# A nanobody against a RelE/StbE family toxin

Our target is a bacterial mRNA interferase of the RelE/StbE family, the toxin of a type II toxin-antitoxin system. The site we are looking at spans an acidic helix near the N terminus, a neighbouring strand and the loops toward the C terminus.

Here is the target: MKLKINPQVYDDLVDIKASIAEDSPEQAVKVVAKILSDMERLVDFPESGNKLSNKIRFEVKYRYIITYSYASVYYVEDDSVIVTTVLHLARDFSAIKFED

And here is the starting nanobody: QVQLVESGGGLVQAGGSLRLSCAASGRTSSIVRMGWFRQAPGKEREFVAAIRWRSGSTYYADSVKGRFTISRDNAKNTVYLQMNSLKPEDTAVYYCAASNLPGGFLTSEEEYAYWGQGTQVTVSS

Backbone model:
Amino acid sequence: MKLKINPQVYDDLVDIKASIAEDSPEQAVKVVAKILSDMERLVDFPESGNKLSNKIRFEVKYRYIITYSYASVYYVEDDSVIVTTVLHLARDFSAIKFED
Amino acid sequence: QVQLVESGGGLVQAGGSLRLSCAASGRTSSIVRMGWFRQAPGKEREFVAAIRWRSGSTYYADSVKGRFTISRDNAKNTVYLQMNSLKPEDTAVYYCAASNLPGGFLTSEEEYAYWGQGTQVTVSS
Repeated sequence: MKLKINPQVYDDLVDIKASIAEDSPEQAVKVVAKILSDMERLVDFPESGNKLSNKIRFEVKYRYIITYSYASVYYVEDDSVIVTTVLHLARDFSAIKFED
Repeated sequence: QVQLVESGGGLVQAGGSLRLSCAASGRTSSIVRMGWFRQAPGKEREFVAAIRWRSGSTYYADSVKGRFTISRDNAKNTVYLQMNSLKPEDTAVYYCAASNLPGGFLTSEEEYAYWGQGTQVTVSS
């Protein structure tokens, strides 16, 4: 099983780090490191994330894992775990329109 | 609260150029991303372009790649859309939008909490 990280995820992490660093640069580093570490574990446990379809009116292929106040959104395709975005949990998942 | 004001719309002949501006005011330190959407008469609003405030990474709809360029001036809290090689199909009201939450699907209008009033762009043949 391979981990593939969509390039936009790195920009998401920069934004997350900057947001936390306004209050605590040390916590920003810890949160980003933990997010990345939790993504790495998906290679061994690709179906461990919650189904996003359990959170919205209807079905998508996505799963997510929670790290602090953030969700790493991913799906499994062939022999790969593909991480699509990391987003803040303050938003309403039922309002999000996902793209393939 | 963040307020967005677009400017620079107008009438232009096909093949011409326009530059749109969107000035942000209010709690602008919370902005993580800004973008442009457009709505032609009788159509749904569609994504045009987005830029990340900190990294400067840019994203474009396929229909505008190579013709439009989004840019930012963080000191002025302003984003720009340079529109070149304009076509009649580009005629629309162009809306500036901003997001204050990291991540998400950048082409989805639901990811943007703040919206401008829109500026009309009309491309004549």

Numbering runs sequentially along each chain, with no antibody scheme. All structures here are predicted, and each effect comes from comparing computed interfaces rather than from measurement. We compare every mutant with the parent sequence, meaning the best design so far.

## 1. Y59F

We begin in the binder's CDR2 with Y59F, where Tyr59 hydrogen-bonds to Asp11 on the target helix.

The modelled interface deteriorates, so we keep the parent sequence. Phe59 makes no stable contact, and binder Arg33 now lies near the similarly charged target Arg91. Since the mutation removes only a hydroxyl, the bond to Asp11 probably matters.

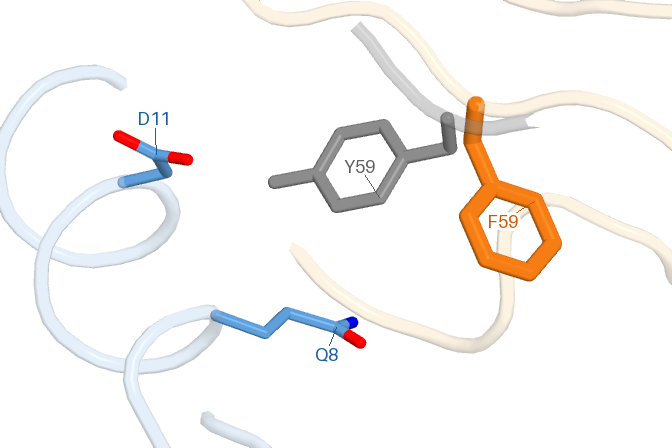
Y59F beside target Gln8 and Asp11, with the old side chain gray, the new one orange and target residues blue. Dashes in these pictures mark polar contacts in a single prediction; a bond that most other predictions lack is treated as absent in the text.

## 2. R52Y and L101R

Binder Arg52 forms salt bridges with target Asp11, Asp12 and Asp15. Leu101, in CDR3, rests against target Ala90 and Arg91, and its backbone bonds to the latter. We apply R52Y and L101R.

Predicted affinity rises, and this becomes the parent sequence. Tyr52 lies against target Gln8, Asp11 and Asp12, hydrogen-bonding to Gln8 and Asp12. Binder Arg33 and Arg54 take over the salt bridges to Asp12 and Asp15, while Arg101 touches target Arg91 despite their like charges. Perhaps the ring adds packing while neighbours satisfy the acids, but we cannot divide the credit between the mutations.

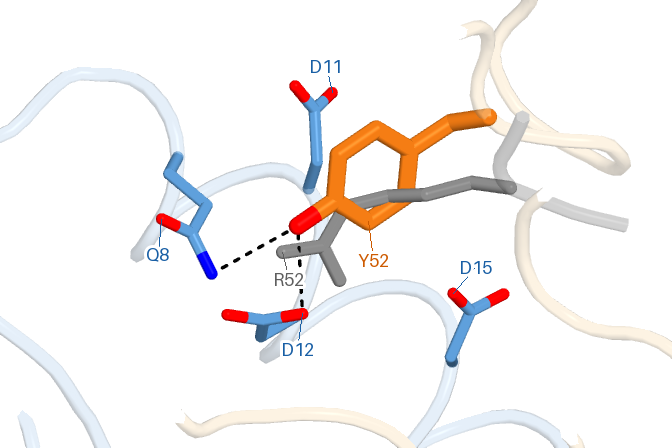
R52Y among target Gln8, Asp11, Asp12 and Asp15.

## 3. S55L, Y59L and G104L

Now we introduce S55L, Y59L and G104L. Binder Ser55 and Tyr59 both hydrogen-bond to target Asp11, and Tyr59 also covers Pro7 and Gln8. The backbone of Gly104 bonds to target Gln8 and Thr85.

This mutant underperforms badly in silico, with no reliable binding mode, and we discard it. Leucine cannot replace the hydroxyls facing Asp11, and it may not fit where glycine brings CDR3 close to the target.

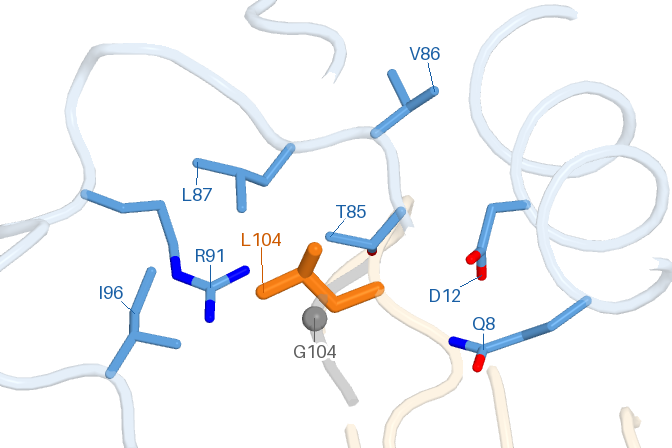
G104L laid onto the parent's pose, near target Gln8, Asp12, Thr85, Val86 and Leu87.

## 4. Y52R, R54S and L106A

Next come Y52R, R54S and L106A. Binder Tyr52 and Leu106 both contact target Gln8, while Arg54 lies along Val14 and Ala18 and pairs with Asp15.

The combination is predicted to be strongly deleterious, and the parent sequence stands. The nanobody cannot be placed with confidence. Losing the Asp15 salt bridge together with the packing around Gln8 is a plausible cause.

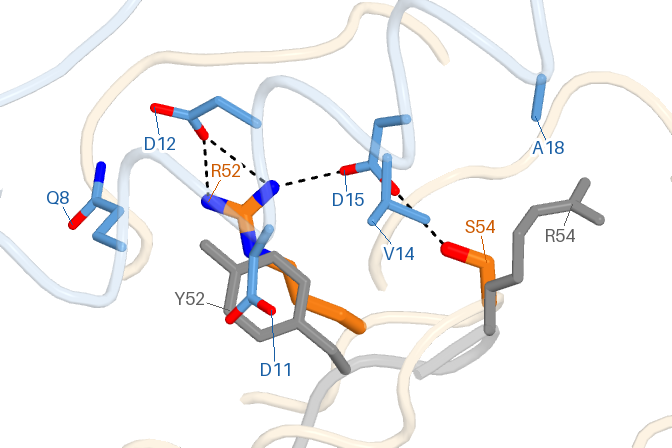
Y52R and R54S along the target helix, including Gln8, Asp11, Asp12 and Asp15.

## 5. Y52R and L106R

Here we pair Y52R with L106R. Again, binder Tyr52 hydrogen-bonds to target Gln8 and Asp12, and Leu106 leans against Gln8.

Predicted affinity falls steeply, so neither mutation is kept. Arg52 recovers its salt bridges, and Arg106 bonds to Gln8 and reaches target Asp100. But the pose shifts, and binder Arg33, Arg54 and Ser55 lose their bonds to the helix aspartates. It seems that adding positive charge to an acidic site can simply displace existing partners.

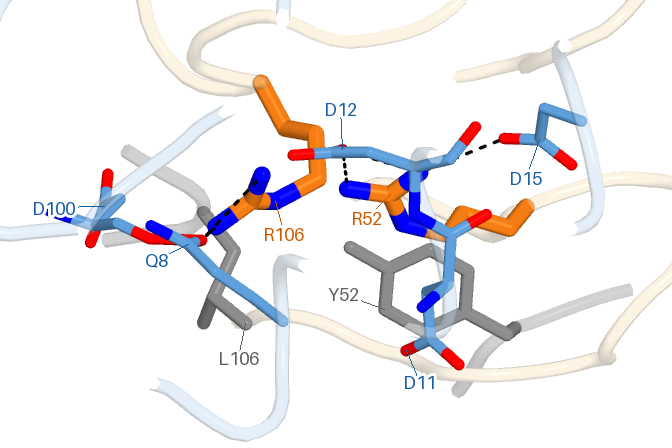
Y52R and L106R with target Gln8, Asp11, Asp12, Asp15 and Asp100.

## 6. R101L, T107P and E111F

We turn to CDR3 with R101L, T107P and E111F. Binder Arg101 touches target Arg91, Thr107 hydrogen-bonds to target Glu99, and Glu111 forms a salt bridge with Arg91.

Together they are predicted to be neutral, and we stay with the parent sequence. Leu101 regains its backbone bond to Arg91, Pro107 has no lasting contact, and Phe111 settles against target Leu87, Arg91 and Ile96. New packing may offset the lost polar bonds.

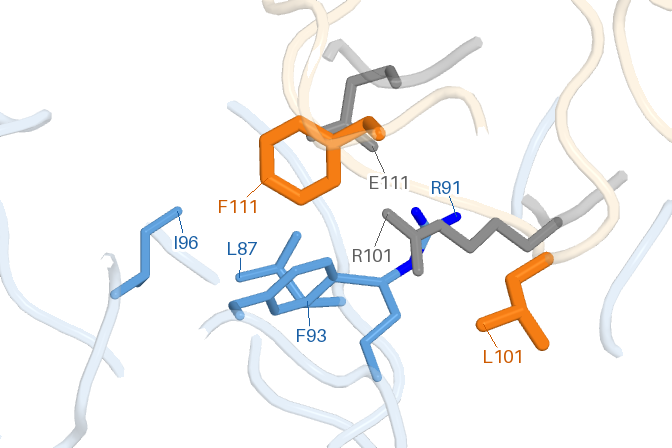
E111F and R101L near target Leu87, Arg91, Phe93 and Ile96.

## 7. S55N, G103L and S108T

Consider S55N, G103L and S108T. Binder Ser55 bonds to target Asp11, the Gly103 backbone bonds to Asp12, and Ser108 only grazes target Lys97.

The modelled interface deteriorates sharply, and we drop the mutant. No dependable pose emerges. We might suspect the leucine, which adds bulk where the loop backbone meets the target, but it is not tested alone.

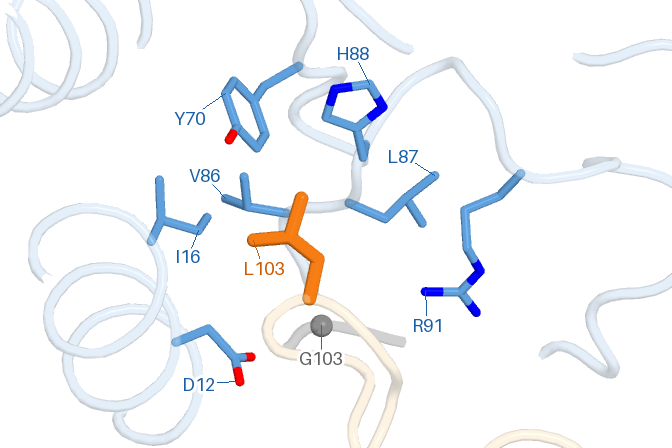
G103L laid onto the parent's pose, among target Asp12, Ile16, Val86, His88 and Arg91.

## 8. S57Y and R101I

Binder Ser57 offers another hydroxyl to target Asp11, and Arg101 sits against target Arg91. The mutations are S57Y and R101I.

In silico, this mutant underperforms by a wide margin and is set aside. Tyr57 touches Asp11 without hydrogen-bonding, Ile101 still contacts Arg91, and binder Tyr59 loses its hold on target Pro7 and the Gln8 backbone. The large ring may disturb CDR2, although isoleucine could contribute too.

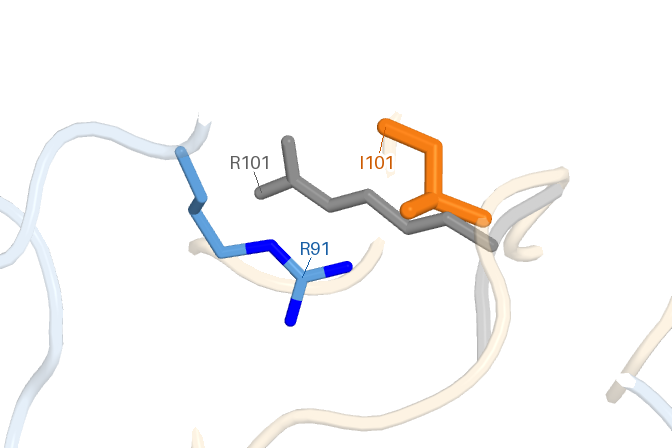
R101I next to target Arg91.

## 9. R54Y

What about R54Y? Binder Arg54 stretches past target Val14 and Ala18 and makes a salt bridge with Asp15.

Predicted affinity falls, leaving the parent sequence in place. Tyr54 contacts Asp15 and Ala18 but carries no charge, and binder Tyr59 again slips off target Pro7. Packing alone apparently does not replace the ion pair.

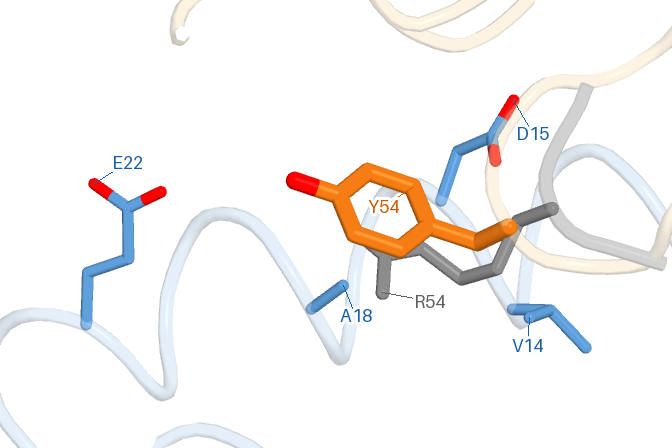
R54Y beside target Val14, Asp15, Ala18 and Glu22.

## 10. S55T, F105Y and E111D

This mutant carries S55T, F105Y and E111D. Binder Ser55 bonds to target Asp11, Phe105 nestles among target Tyr62, Thr84, Phe98 and Glu99, and Glu111 pairs with target Arg91.

The modelled interface improves, and we carry all three forward. Thr55 keeps the Asp11 bond and adds contact with target Val14. Tyr105 hydrogen-bonds to Thr84 and now also touches target Thr85 and Ile96, while Asp111 retains the salt bridge. The extra methyl and hydroxyl may each add something while preserving the original chemistry.

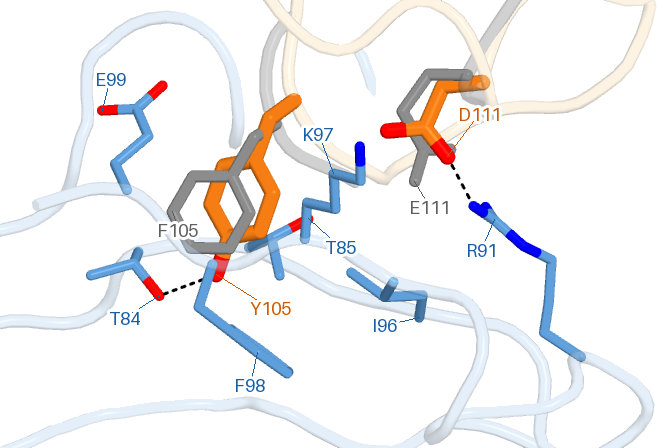
F105Y and E111D with target Thr84, Thr85, Arg91, Ile96 and Phe98.

## 11. T55W, R101E and S108Q

From that parent we make T55W, R101E and S108Q. Binder Thr55 contacts target Asp11 and Val14, Arg101 lies beside target Arg91, and Ser108 brushes Lys97.

The set is predicted to be highly deleterious, and none of it is retained. There is no trustworthy pose, even though glutamate might seem a natural partner for Arg91. Tryptophan may be too large for position 55, but the causes cannot be separated.

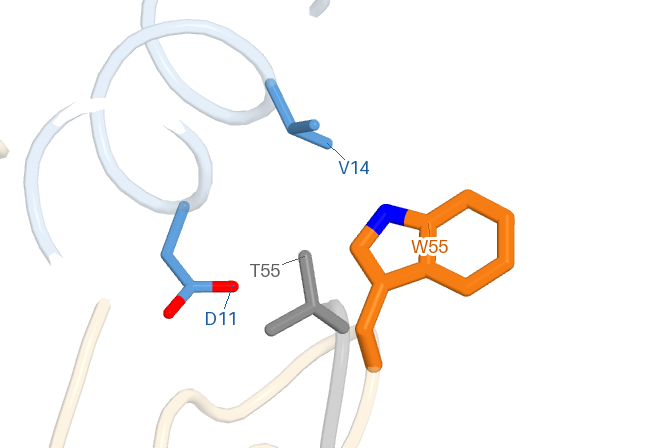
T55W laid onto the parent's pose, beside target Asp11 and Val14.

## 12. S57R

With S57R, we change only the binder serine at 57, which hydrogen-bonds to target Asp11.

The mutant underperforms in silico, so serine stays. Arg57 does form a salt bridge with Asp11, but binder Tyr52 loses its bond to target Gln8, and Tyr59 leaves Pro7. As with tyrosine here, a bigger side chain seems to unsettle its neighbours.

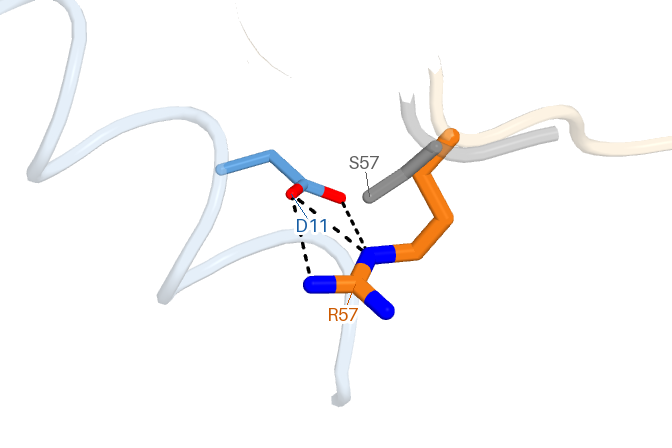
S57R facing target Asp11.

## 13. R54S and G104Y

Now we combine R54S and G104Y. Binder Arg54 pairs with target Asp15, and the Gly104 backbone bonds to target Gln8 and Thr85.

Predicted affinity falls dramatically, and the parent sequence is unchanged. Without a credible pose, we can only infer that the lost charge, crowding at the glycine, or both are responsible.

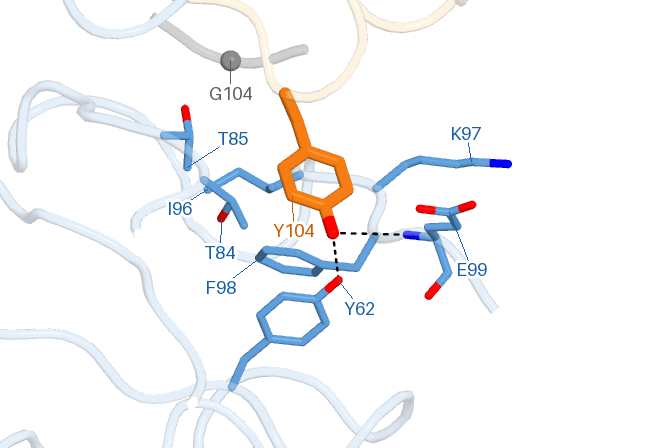
G104Y with target Tyr62, Thr84, Thr85, Ile96 and Phe98.

## 14. Y59W and Y105F

Y59W and Y105F replace two binder tyrosines. Tyr59 bonds to target Asp11 and the Gln8 backbone, while Tyr105 bonds to target Thr84.

The modelled interface deteriorates severely, and we keep both tyrosines. Trp59 still covers target Pro7 and Gln8, and Phe105 still touches Thr85, Ile96 and Phe98, but their hydrogen bonds are gone. Binder Gly103 also loses its bond to Asp12. The hydroxyls appear to matter, consistent with Y59F.

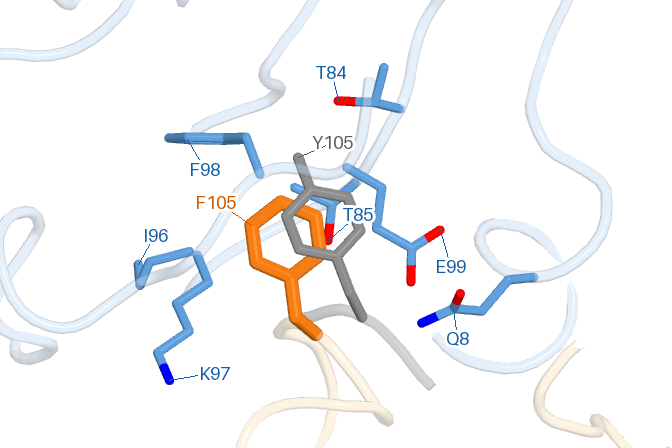
Y105F among target Thr84, Thr85, Ile96, Lys97 and Phe98.

## 15. R54E, R101S and L106Q

We next apply R54E, R101S and L106Q. Binder Arg54 pairs with target Asp15, Arg101 contacts Arg91, and Leu106 rests against Gln8.

This mutant greatly underperforms in silico and is not kept. Its placement is too uncertain to give us contacts. Glu54 would face an aspartate, so repulsion is a likely contributor.

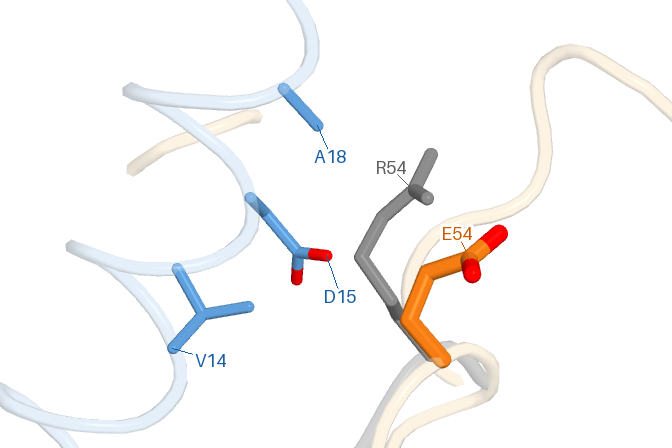
R54E laid onto the parent's pose, near target Val14, Asp15 and Ala18.

## 16. D111E

D111E lengthens binder Asp111, which forms a salt bridge with target Arg91, back to the original glutamate.

The mutation is predicted to be beneficial, and we adopt it. Glu111 makes the same salt bridge, so the contacts do not explain the gain, though longer reach might help. This suggests that mutant 10 owed its advantage to S55T, F105Y or both.

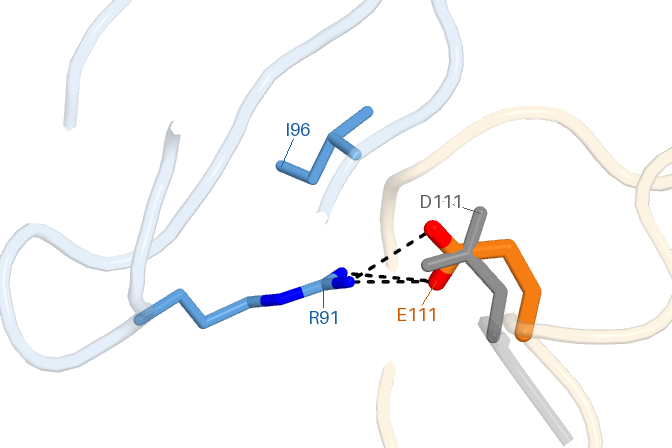
D111E near target Arg91 and Ile96.

## The resulting design

Our best design carries R52Y, S55T, L101R and F105Y. Its modelled interface is confident and far better than the starting one.

Its sequence is: QVQLVESGGGLVQAGGSLRLSCAASGRTSSIVRMGWFRQAPGKEREFVAAIYWRTGSTYYADSVKGRFTISRDNAKNTVYLQMNSLKPEDTAVYYCAASNRPGGYLTSEEEYAYWGQGTQVTVSS

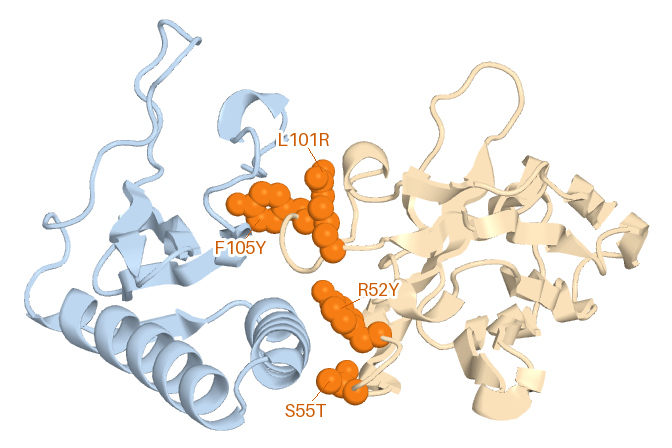
The final complex, with the target pale blue, the binder pale orange and side chains that differ from the start as orange spheres.

## What this target wants

Along the target helix, the predictions favor hydroxyl groups from CDR2. Binder Thr55, Ser57 and Tyr59 surround Asp11, with small side chains preferred at 55 and 57. Tyr52 engages Gln8 and Asp12, and Arg54 supplies the positive charge for Asp15.

In CDR3, they favor keeping Gly103 and Gly104, whose backbones bond to the target, and Leu106 against Gln8, although these positions change only alongside others. Tyr105 suits the patch around target Thr84, Ile96 and Phe98, and glutamate at 111 suits Arg91 better than aspartate. The preference at 101 remains unresolved.

The predictions argue against removing the Tyr59 hydroxyl, neutralising or reversing the charge at 54, and putting bulk at 55, 57 or the glycines. They also discourage adding arginine just because the helix is acidic, since a new salt bridge can cost the hydrogen bonds around it.